# Side-chain swaps in a nanobody against Cupin

The target is Cupin, from Hyphomicrobiales.

Target sequence: MIDFLTFAHLADIDLGELSPKPTSFEGDQREAARDLWASEDGRVEIGVWECTPGRFTASRDNNSEICHIVSGRVSLHGADGRVQEVGPGELLVLPLGWKGEWTIHEHTRKLYVLHHKG

Starting nanobody, numbered sequentially along the chain: DVQLVESGGGLVQPGGSLRLSCAASGRTLSFRPIGWFRQAPGKAREFVVAISRSGSTHDAVSLEGRFTISRDNAKNTVYLQINSLRPEDTAVYYCASTISPDYDGATDPDYMDYWGQGTLVTVSS

This is the structural model for those sequences.
């Protein structure tokens, strides 16, 4: 049967143990995540993620990402030196091909949606 | 919950071939970095071969191209083809994946979060 799905308590859901963040370059950051849903073909994934304060590099070489900041506070650093802060209730889109850095100002939790290039 | 299960290990003769499987539940492997690692008795776990989100592959140079990774989206399974088996290839073989939504590596075991239980390959001497 085809039906809708709901996911409650995104701010509180247990994401498991924090693990070292591979691309962290400041703050010895740790992260955790939980998959909530994936499309049948795997091209769309939805999950919740959290990360400790610090800075890391990221790139969207093979996917785009939509992020909703559930709690905490982050800044995105673009290639041209642009810096933009994003906080609770705000939406962030990292299009396919984006490269840059994140600053995590305080323990942050986000809902993320990945759309993978086929 | 994501679970990885390796299979296909066993006893083989030197010079033979073996194909290992890594099946996943709770997640598709189609757009995930997946790595194969192995651990011989008394040794540290070492990198063997990886496949990126885009399908690019990278193998350990010391293994001389004898180890090939592939992915079957229809079966949600990643394979390790091992050719020209040698006694030093005797080890428990593991597949692994990162939890990170943005990391595309699978070569460093310290950054892998999901691990299978392993499958033993024994090459007779």
């Amino acid at each position: 049967m085809i039906d809708f799905l709901t996911f409650a308590h995104l701010a509180d859901i247990d994401l498991g143990e924090l693990s070292p963040k591979p691309t962290s370059f400041e703050g010895d950051q740790r992260e955790a995540a939980r998959d909530l849903w994936a499309s049948e073909d795997g091209r769309v994934e939805i999950g919740v993620w959290e990360c400790t304060p610090g800075r890391f590099t990221a790139s969207r070489d093979n996917n785009s990402e939509i992020c909703h900041i559930v709690s905490g506070r982050v800044s995105l650093h673009g290639a041209d030196g642009r810096v933009q802060e994003v906080g609770p209730g705000e939406l962030l889109v990292l299009p396919l091909g984006w490269k840059g850095e994140w600053t995590i100002h305080e323990h942050t939790r986000k809902l993320y949606v990945l759309h993978h290039k086929g | 919950d994501v679970q990885l299960v390796e299979s296909g290990g066993g006893l083989v003769q030197p010079g033979g071939s073996l194909r290992l499987s890594c099946a996943a539940s709770g997640r598709t492997l189609s757009f995930r970095p997946i790595g194969w690692f192995r651990q011989a008795p008394g040794k540290a776990r070492e990198f063997v071969v990886a496949i990126s989100r885009s399908g690019s592959t990278h193998d350990a140079v010391s293994l001389e191209g004898r180890f090939t990774i592939s992915r079957d989206n229809a079966k949600n399974t990643v394979y390790l083809q091992i050719n020209s088996l040698r006694p030093e290839d005797t080890a428990v073989y593991y597949c692994a994946s990162t939890i990170s939504p943005d990391y595309d590596g699978a070569t460093d075991p310290d950054y892998m979060d999901y691990w299978g239980q392993g499958t033993l390959v024994t090459v007779s001497s």

Every structure and binding outcome here is a computational prediction, and none comes from an assay.

## Trial 1: D110I

Note that D110I is predicted to weaken affinity for the target. Position 110 lies in the binder's third recognition loop, CDR3, and neither aspartate nor isoleucine makes lasting contact with the target there. The swap trades a negative charge for a branched hydrocarbon, but the contacts do not explain the loss. The starting design remains the parent sequence, on which the next swaps are made.

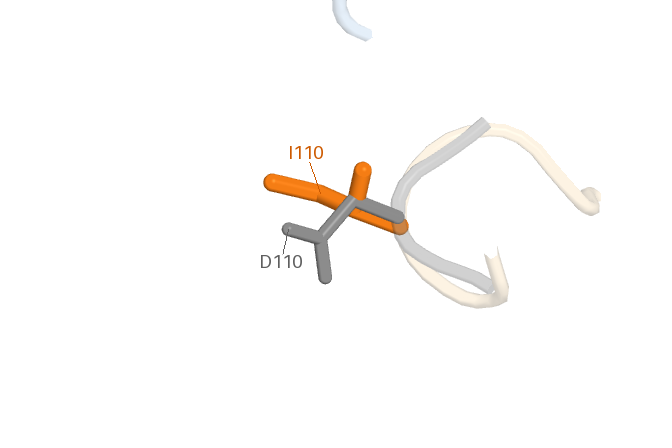
D110I, with the old side chain gray and the new one orange; target residues, blue in close-ups, are too distant to appear here. Throughout, dashed lines are the polar contacts of just the one model drawn; the text goes by what most predictions agree on, which may be fewer bonds.

## Trial 2: S100D, D108N and P109E

Once S100D, D108N and P109E are in the sequence, predicted affinity is higher. In CDR3, S100 hydrogen-bonds to target K21 and E31. D100 instead rests against target K21, P22 and E31 and forms a salt bridge with K21, although it sits near the like charge of E31. Binder positions 108 and 109 have no stable contact before or after.

Elsewhere, binder D102 gains a salt bridge to target R60 and exchanges target E31 for E65 as an acidic neighbor. Binder D104 gains a hydrogen bond to target N62, while binder R27 loses its bridge to target D35. Better charge pairing is a plausible explanation, but no single swap can take the credit. All three enter the parent sequence.

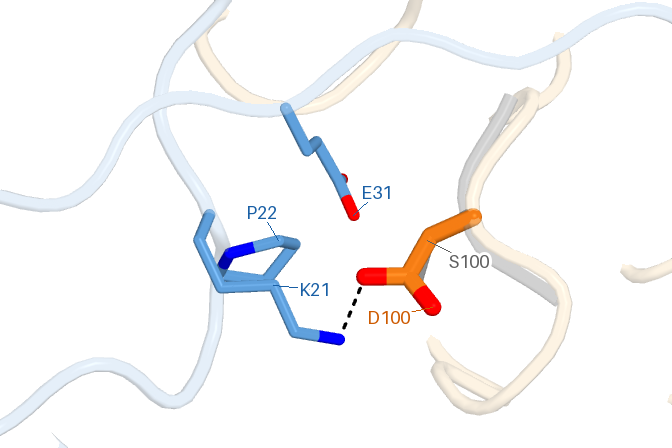
S100D beside target K21, P22 and E31.

## Trial 3: P101L

In silico, the P101L variant's affinity improves over the parent sequence. Both residues at this CDR3 position lie against target Y112 and make a backbone hydrogen bond to target R60, but leucine gives up proline's contact with target W49.

Binder R27 regains its bridge to target D35, and binder I99 reaches target E31. Binder D102 gains a hydrogen bond to the backbone of target S59 and is no longer close to target E65, while binder D104 loses its bond to target N62. Proline's ring restricts the backbone, so leucine may let the loop settle better while staying nonpolar. P101L is carried forward.

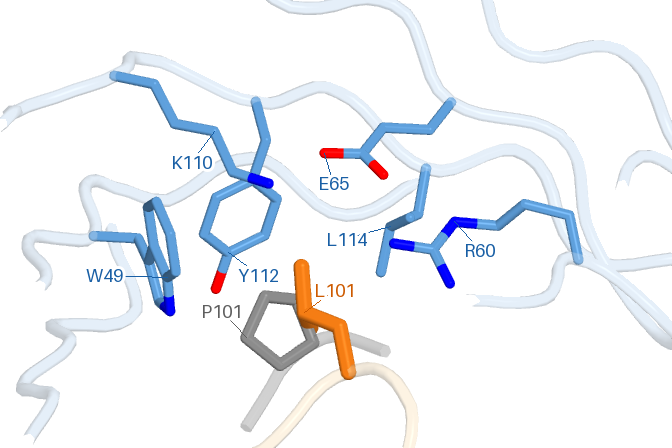
P101L among target W49, R60, E65, K110, Y112 and L114.

## Trial 4: S30G and L101R

Our model suggests that S30G with L101R greatly hinders recognition of the target. In CDR1, glycine loses serine's glancing contact with target E45. R101 forms a salt bridge with target D35 and a hydrogen bond to target Y112, replacing leucine's packing there and its backbone bond to target R60.

The binder shifts, separating its R27 from target D35 and its I99 from target A33. The new arginine may compete with R27 for the same acid, though the swaps are not tested separately. A new salt bridge need not be a net gain, and neither swap is kept.

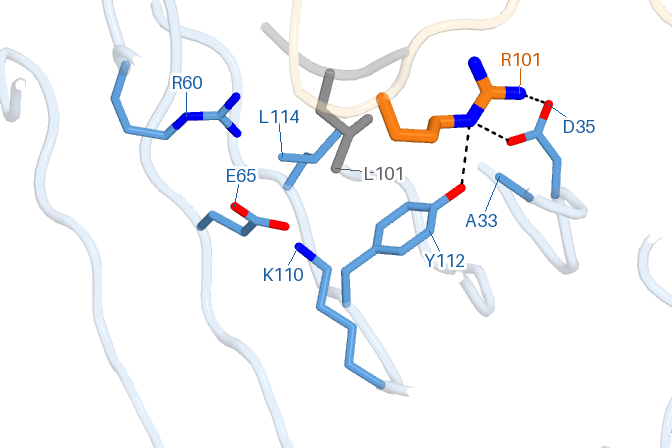
L101R with nearby target residues, including A33, D35, R60 and Y112.

## Trial 5: F31L, R32T and Y111F

If F31L, R32T and Y111F are engineered into this binder, the target is expected to find it a far looser partner. In the parent's CDR1, F31 nestles against target G42, R43, H116 and G118, and R32 forms salt bridges with target D35 and E45. In CDR3, Y111 leans on target P20 and P22.

The variant cannot be placed reliably, so its contacts are unknown. Losing the ring at 31 or the positive charge at 32 could each be costly, and the missing hydroxyl at 111 cannot be excluded. The parent sequence stands.

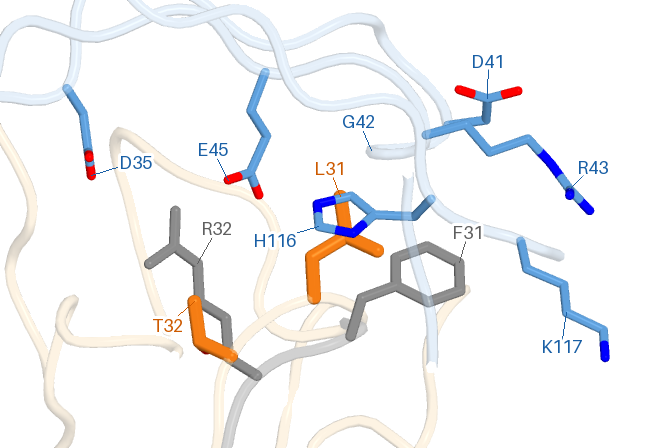
F31L and R32T laid onto the parent's pose, near target D35, G42, R43, E45 and H116.

## Trial 6: F31L, D100S and L101P

Put simply, F31L, D100S and L101P are predicted to make this binder stick far less tightly. Binder positions 100 and 101 recover their starting residues and contacts. L31 touches target D35, leaving the patch around target G42 and H116 that phenylalanine covers.

In the shifted pose, binder R53 replaces R32 as the partner of target E45. Binder R27 and I99 lose target D35 and A33 respectively, and binder D102 again approaches the like charge of target E31. Because this trial also reverses swaps from earlier gains, F31L cannot take all the blame. None is retained.

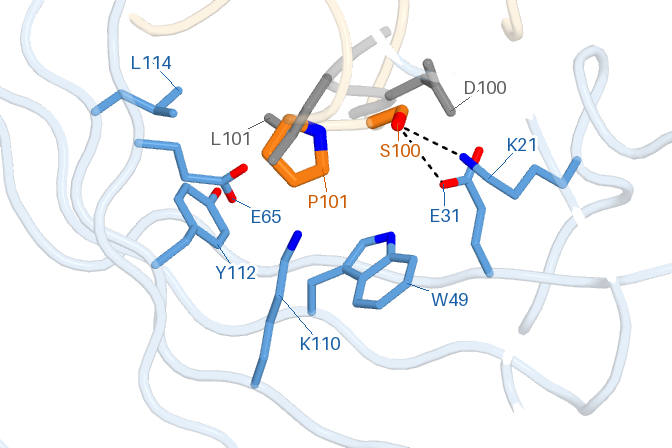
L101P and D100S with nearby target residues, including K21, E31, W49 and Y112.

## Trial 7: D102H and Y103S

Note that D102H with Y103S sharply weakens computed affinity. In the parent's CDR3, D102 bridges to target K21 and R60, touches A58 and hydrogen-bonds to the S59 backbone, while binder Y103 rests on target P22. No trustworthy complex emerges for the variant. Histidine lacks the negative charge and serine lacks the broad ring, so either swap could undermine the loop's fit. Both are dropped.

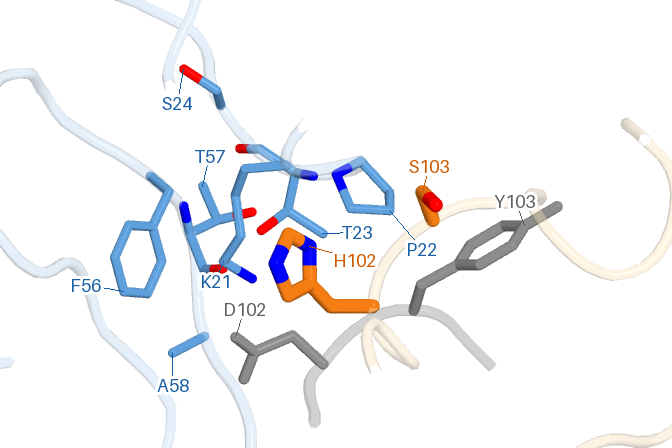
D102H and Y103S laid onto the parent's pose, near target K21, P22, F56 and A58.

## Trial 8: F31Y, Y111R and D113S

With F31Y, Y111R and D113S in the sequence, modelled affinity is much lower, and the binder's placement becomes uncertain. Tyrosine adds a hydroxyl where binder F31 meets the patch around target H116. Arginine puts a flexible, charged chain where binder Y111 covers target P20 and P22. Serine shortens binder D113, which hydrogen-bonds to target S19. Any of these could contribute, and the parent sequence is unchanged.

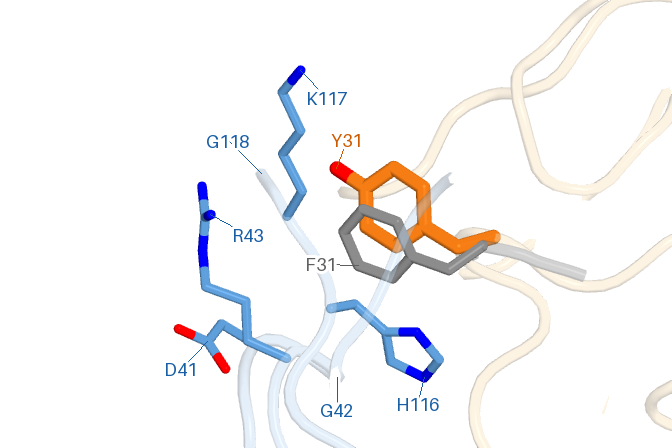
F31Y laid onto the parent's pose, near target G42, R43, H116 and G118.

## Trial 9: F31P and Y114F

In silico, the affinity of the variant carrying F31P and Y114F falls far below that of the parent sequence. No dependable binding geometry is found. Proline removes binder F31's aromatic surface from the patch around target H116 and constrains the CDR1 backbone. Binder Y114, in CDR3, only grazes target A33, so F31P is the likelier cause, although it is not isolated. Neither swap goes forward.

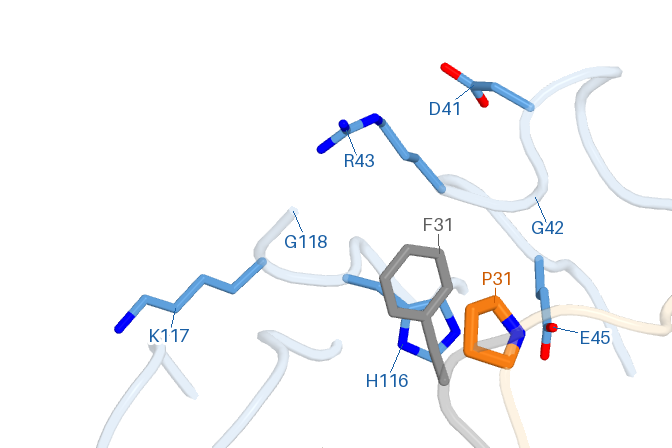
F31P laid onto the parent's pose, near target G42, R43, E45, H116 and G118.

## Trial 10: D113L

Our model suggests that D113L hinders recognition of the target. In CDR3, D113 hydrogen-bonds to target S19, whereas leucine, whose side chain cannot hydrogen-bond, finds no lasting contact. As this swap comes alone, it is reasonable to infer that the polar contact is useful. The parent sequence keeps D113.

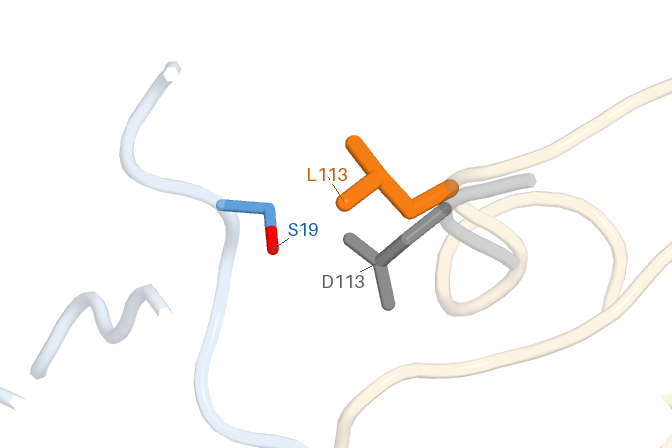
D113L beside target S19.

## Trial 11: D100W, Y103E and Y111H

If D100W, Y103E and Y111H are built into this binder, it is predicted to be a much looser partner, with no well-defined position on the target. All three parent residues touch target P22. Tryptophan adds bulk and removes the salt bridge to target K21, while glutamate and histidine offer less nonpolar surface than the tyrosines. Together they probably spoil the fit around target P20 to P22, and all are discarded.

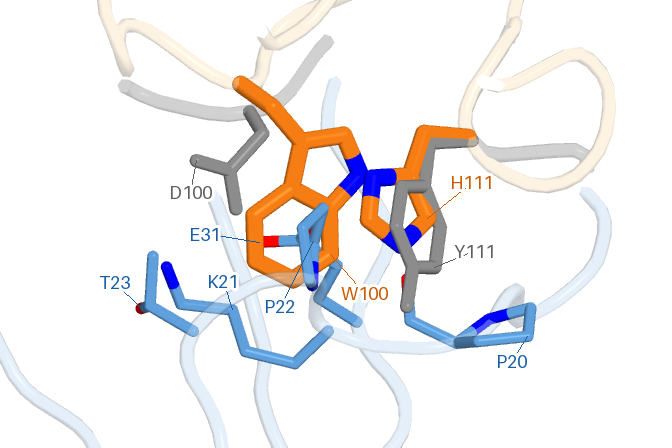
D100W and Y111H laid onto the parent's pose, with target P20, K21, P22, T23 and E31.

## Trial 12: Y103W

Put simply, Y103W makes the modelled binder stick far less tightly. The parent's Y103 lies against target P22, and aromatic rings generally pair well with proline. Yet tryptophan alone leaves the complex without a reliable arrangement. Its larger ring system may not fit, or the tyrosine hydroxyl may matter in a way the contacts do not show. Y103 stays.

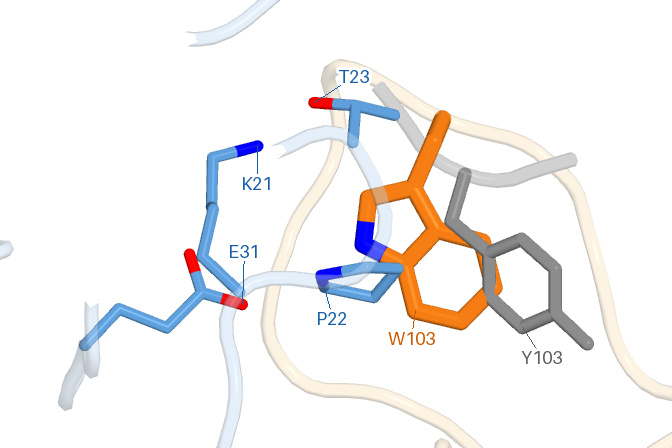
Y103W laid onto the parent's pose, with target K21, P22, T23 and E31.

## Trial 13: T28H and Y111I

Note that T28H with Y111I greatly weakens predicted affinity. In CDR1, T28 brushes target G42 and E45, whereas H28 brushes target D35. Binder I111 keeps tyrosine's contact with target P22 but loses P20. The binder moves, and its D102 loses the hydrogen bond to the target S59 backbone. Isoleucine may be too compact to span both prolines, though the histidine could also drive the shift. Neither swap is kept.

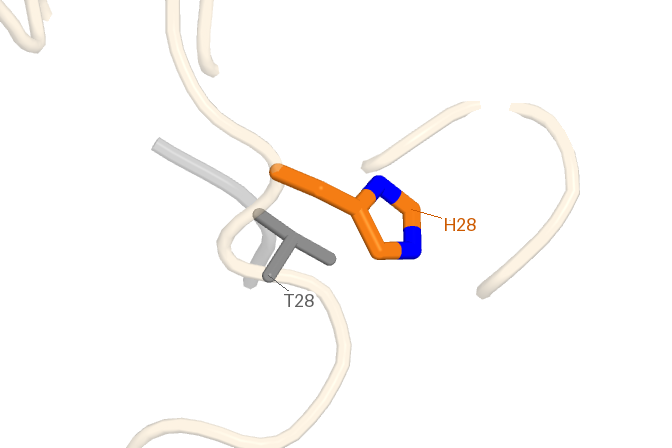
T28H with the old binder laid onto the new pose; no target residue is near enough to draw.

## Trial 14: S30D and R32E

Once S30D and R32E are in the sequence, expected affinity is far lower. The parent's S30 lightly touches target E45, and its R32 pairs with target D35 and E45. The variant has no credible placement, but charge repulsion is a natural inference: the swaps remove a positive partner and bring acids toward an acidic surface. The parent sequence stands.

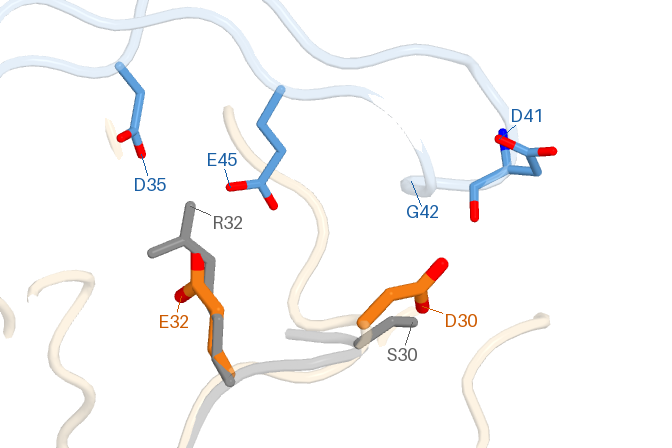
R32E and S30D laid onto the parent's pose, with target D35, D41, G42 and E45.

## Trial 15: D100G

In silico, the D100G variant's affinity declines steeply, and its position on the target is unresolved. Glycine has no side chain to reproduce binder D100's salt bridge to target K21 or its packing against target K21, P22 and E31. Serine supports a pose in other variants, so lost charge is probably only part of the reason. Lost polar contacts and a more flexible loop may also matter. D100 is retained.

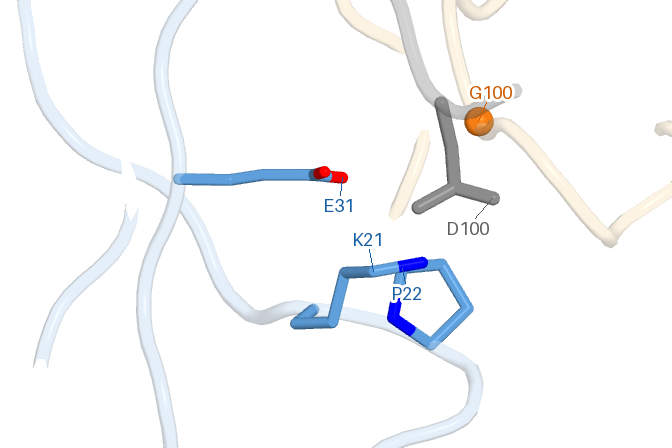
D100G laid onto the parent's pose, with target K21, P22 and E31.

## Trial 16: T107D and D110I

Our model suggests that T107D with D110I enhances recognition of the target. In CDR3, position 107 has no persistent target contact with either residue, and position 110 only skims target P20 before and after. The contacts do not explain the gain.

Recall that D110I alone lowers predicted affinity in trial 1. Here T107D preserves the loop's net charge, but the parent sequence also differs, so the reversal cannot be assigned to T107D. Both swaps enter the parent sequence.

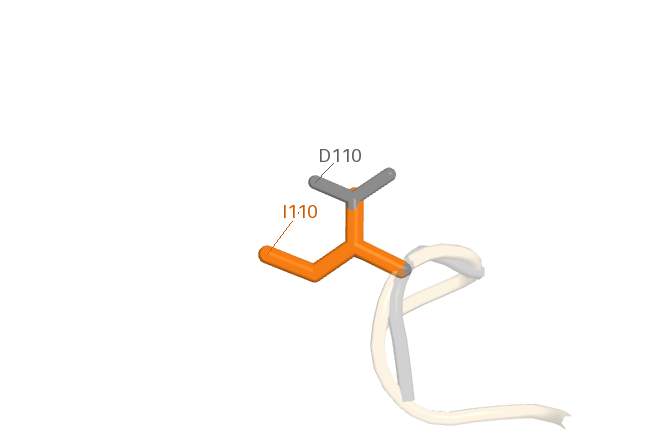
D110I, with no target residue near enough to draw.

## Trial 17: R27N, T28N and S54T

If R27N, T28N and S54T are engineered into this binder, the target is predicted to find it a looser partner. Binder R27's salt bridge with target D35 dwindles to a faint contact. Binder position 28 goes from grazing target A38 and G42 to hydrogen-bonding with the G42 backbone. In CDR2, T54 sits more fully against target N62 than serine does. The lost charge pair may outweigh these added contacts, and none of the swaps is kept.

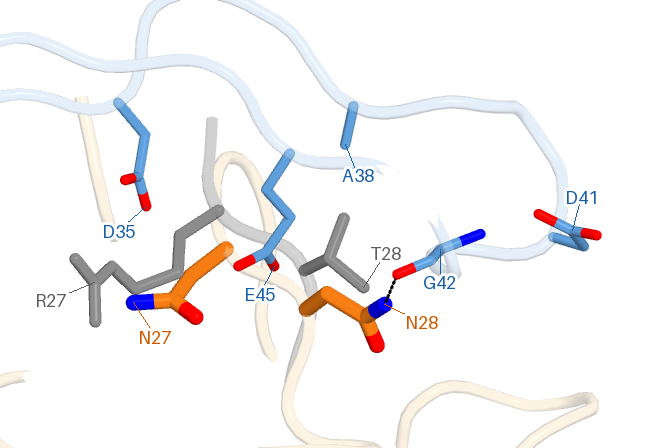
T28N and R27N with target D35, A38, D41, G42 and E45.

## Trial 18: D102L and Y111R

Put simply, D102L and Y111R are expected to make this binder stick much less tightly. No convincing pose is found. Leucine cannot reproduce binder D102's salt bridges to target K21 and R60 or its bond to the S59 backbone, and arginine removes the ring covering target P20 and P22. Either loss could be responsible, and the parent sequence is unchanged.

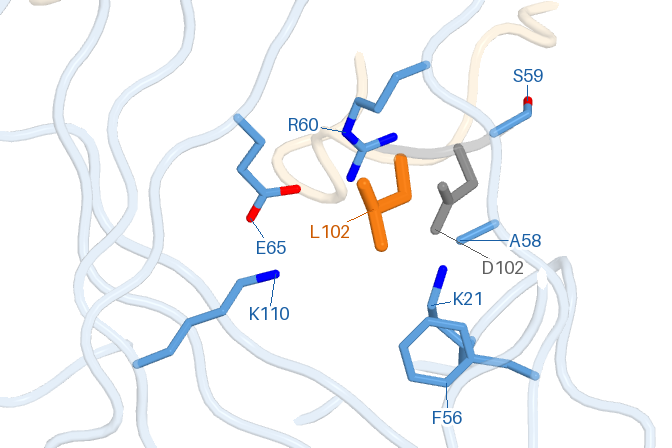
D102L laid onto the parent's pose, near target K21, A58, S59 and R60.

## The best design

The best design is the variant from trial 16, which carries S100D, P101L, T107D, D108N, P109E and D110I, all in CDR3. It is predicted to bind far better than the starting nanobody, and its interface is modelled with confidence.

Final sequence: DVQLVESGGGLVQPGGSLRLSCAASGRTLSFRPIGWFRQAPGKAREFVVAISRSGSTHDAVSLEGRFTISRDNAKNTVYLQINSLRPEDTAVYYCASTIDLDYDGADNEIYMDYWGQGTLVTVSS

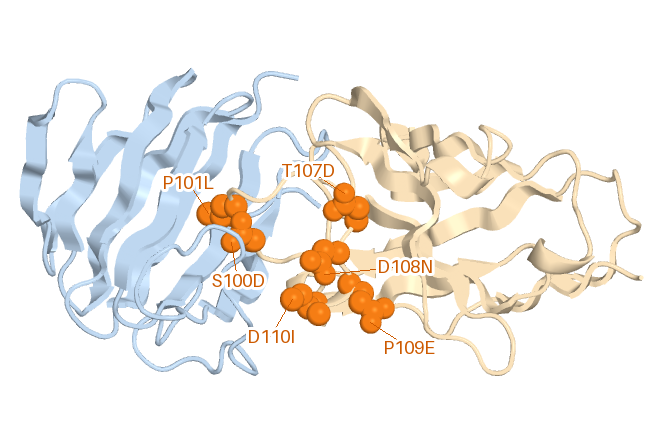
The whole final complex, with the target pale blue, the binder pale orange and side chains that differ from the start as orange spheres.

## What this target wants from a binder

In CDR3, the predictions favor short acidic side chains facing the target's basic residues: binder D100 pairs with target K21, and binder D102 with target K21 and R60. Between them, leucine is preferred to proline at 101, against target Y112, while nonpolar binder I99 lies along target E31 to A33. Tyrosines at binder positions 103 and 111 cover the target's P20 and P22 patch, and binder D113 supplies a polar partner for target S19. The swaps at binder positions 107 to 110 are favored only in the combinations tried, with no clear contact to explain them.

In CDR1, the favored charge is reversed. Arginines at 27 and 32 meet the acidic patch of target D35 and E45, and phenylalanine at 31 covers target G42, R43, H116 and G118. Support for these positions, as for 102 and 111, comes from contacts and combined swaps.

The single swaps argue most directly against glycine at binder position 100, tryptophan at 103 and leucine at 113. The combined swaps also suggest avoiding acids at 30 and 32, arginine at 101, and replacements for F31, D102 or Y111. Overall, the predictions favor keeping the charge pairs and aromatic contacts intact over trading them for new contacts elsewhere.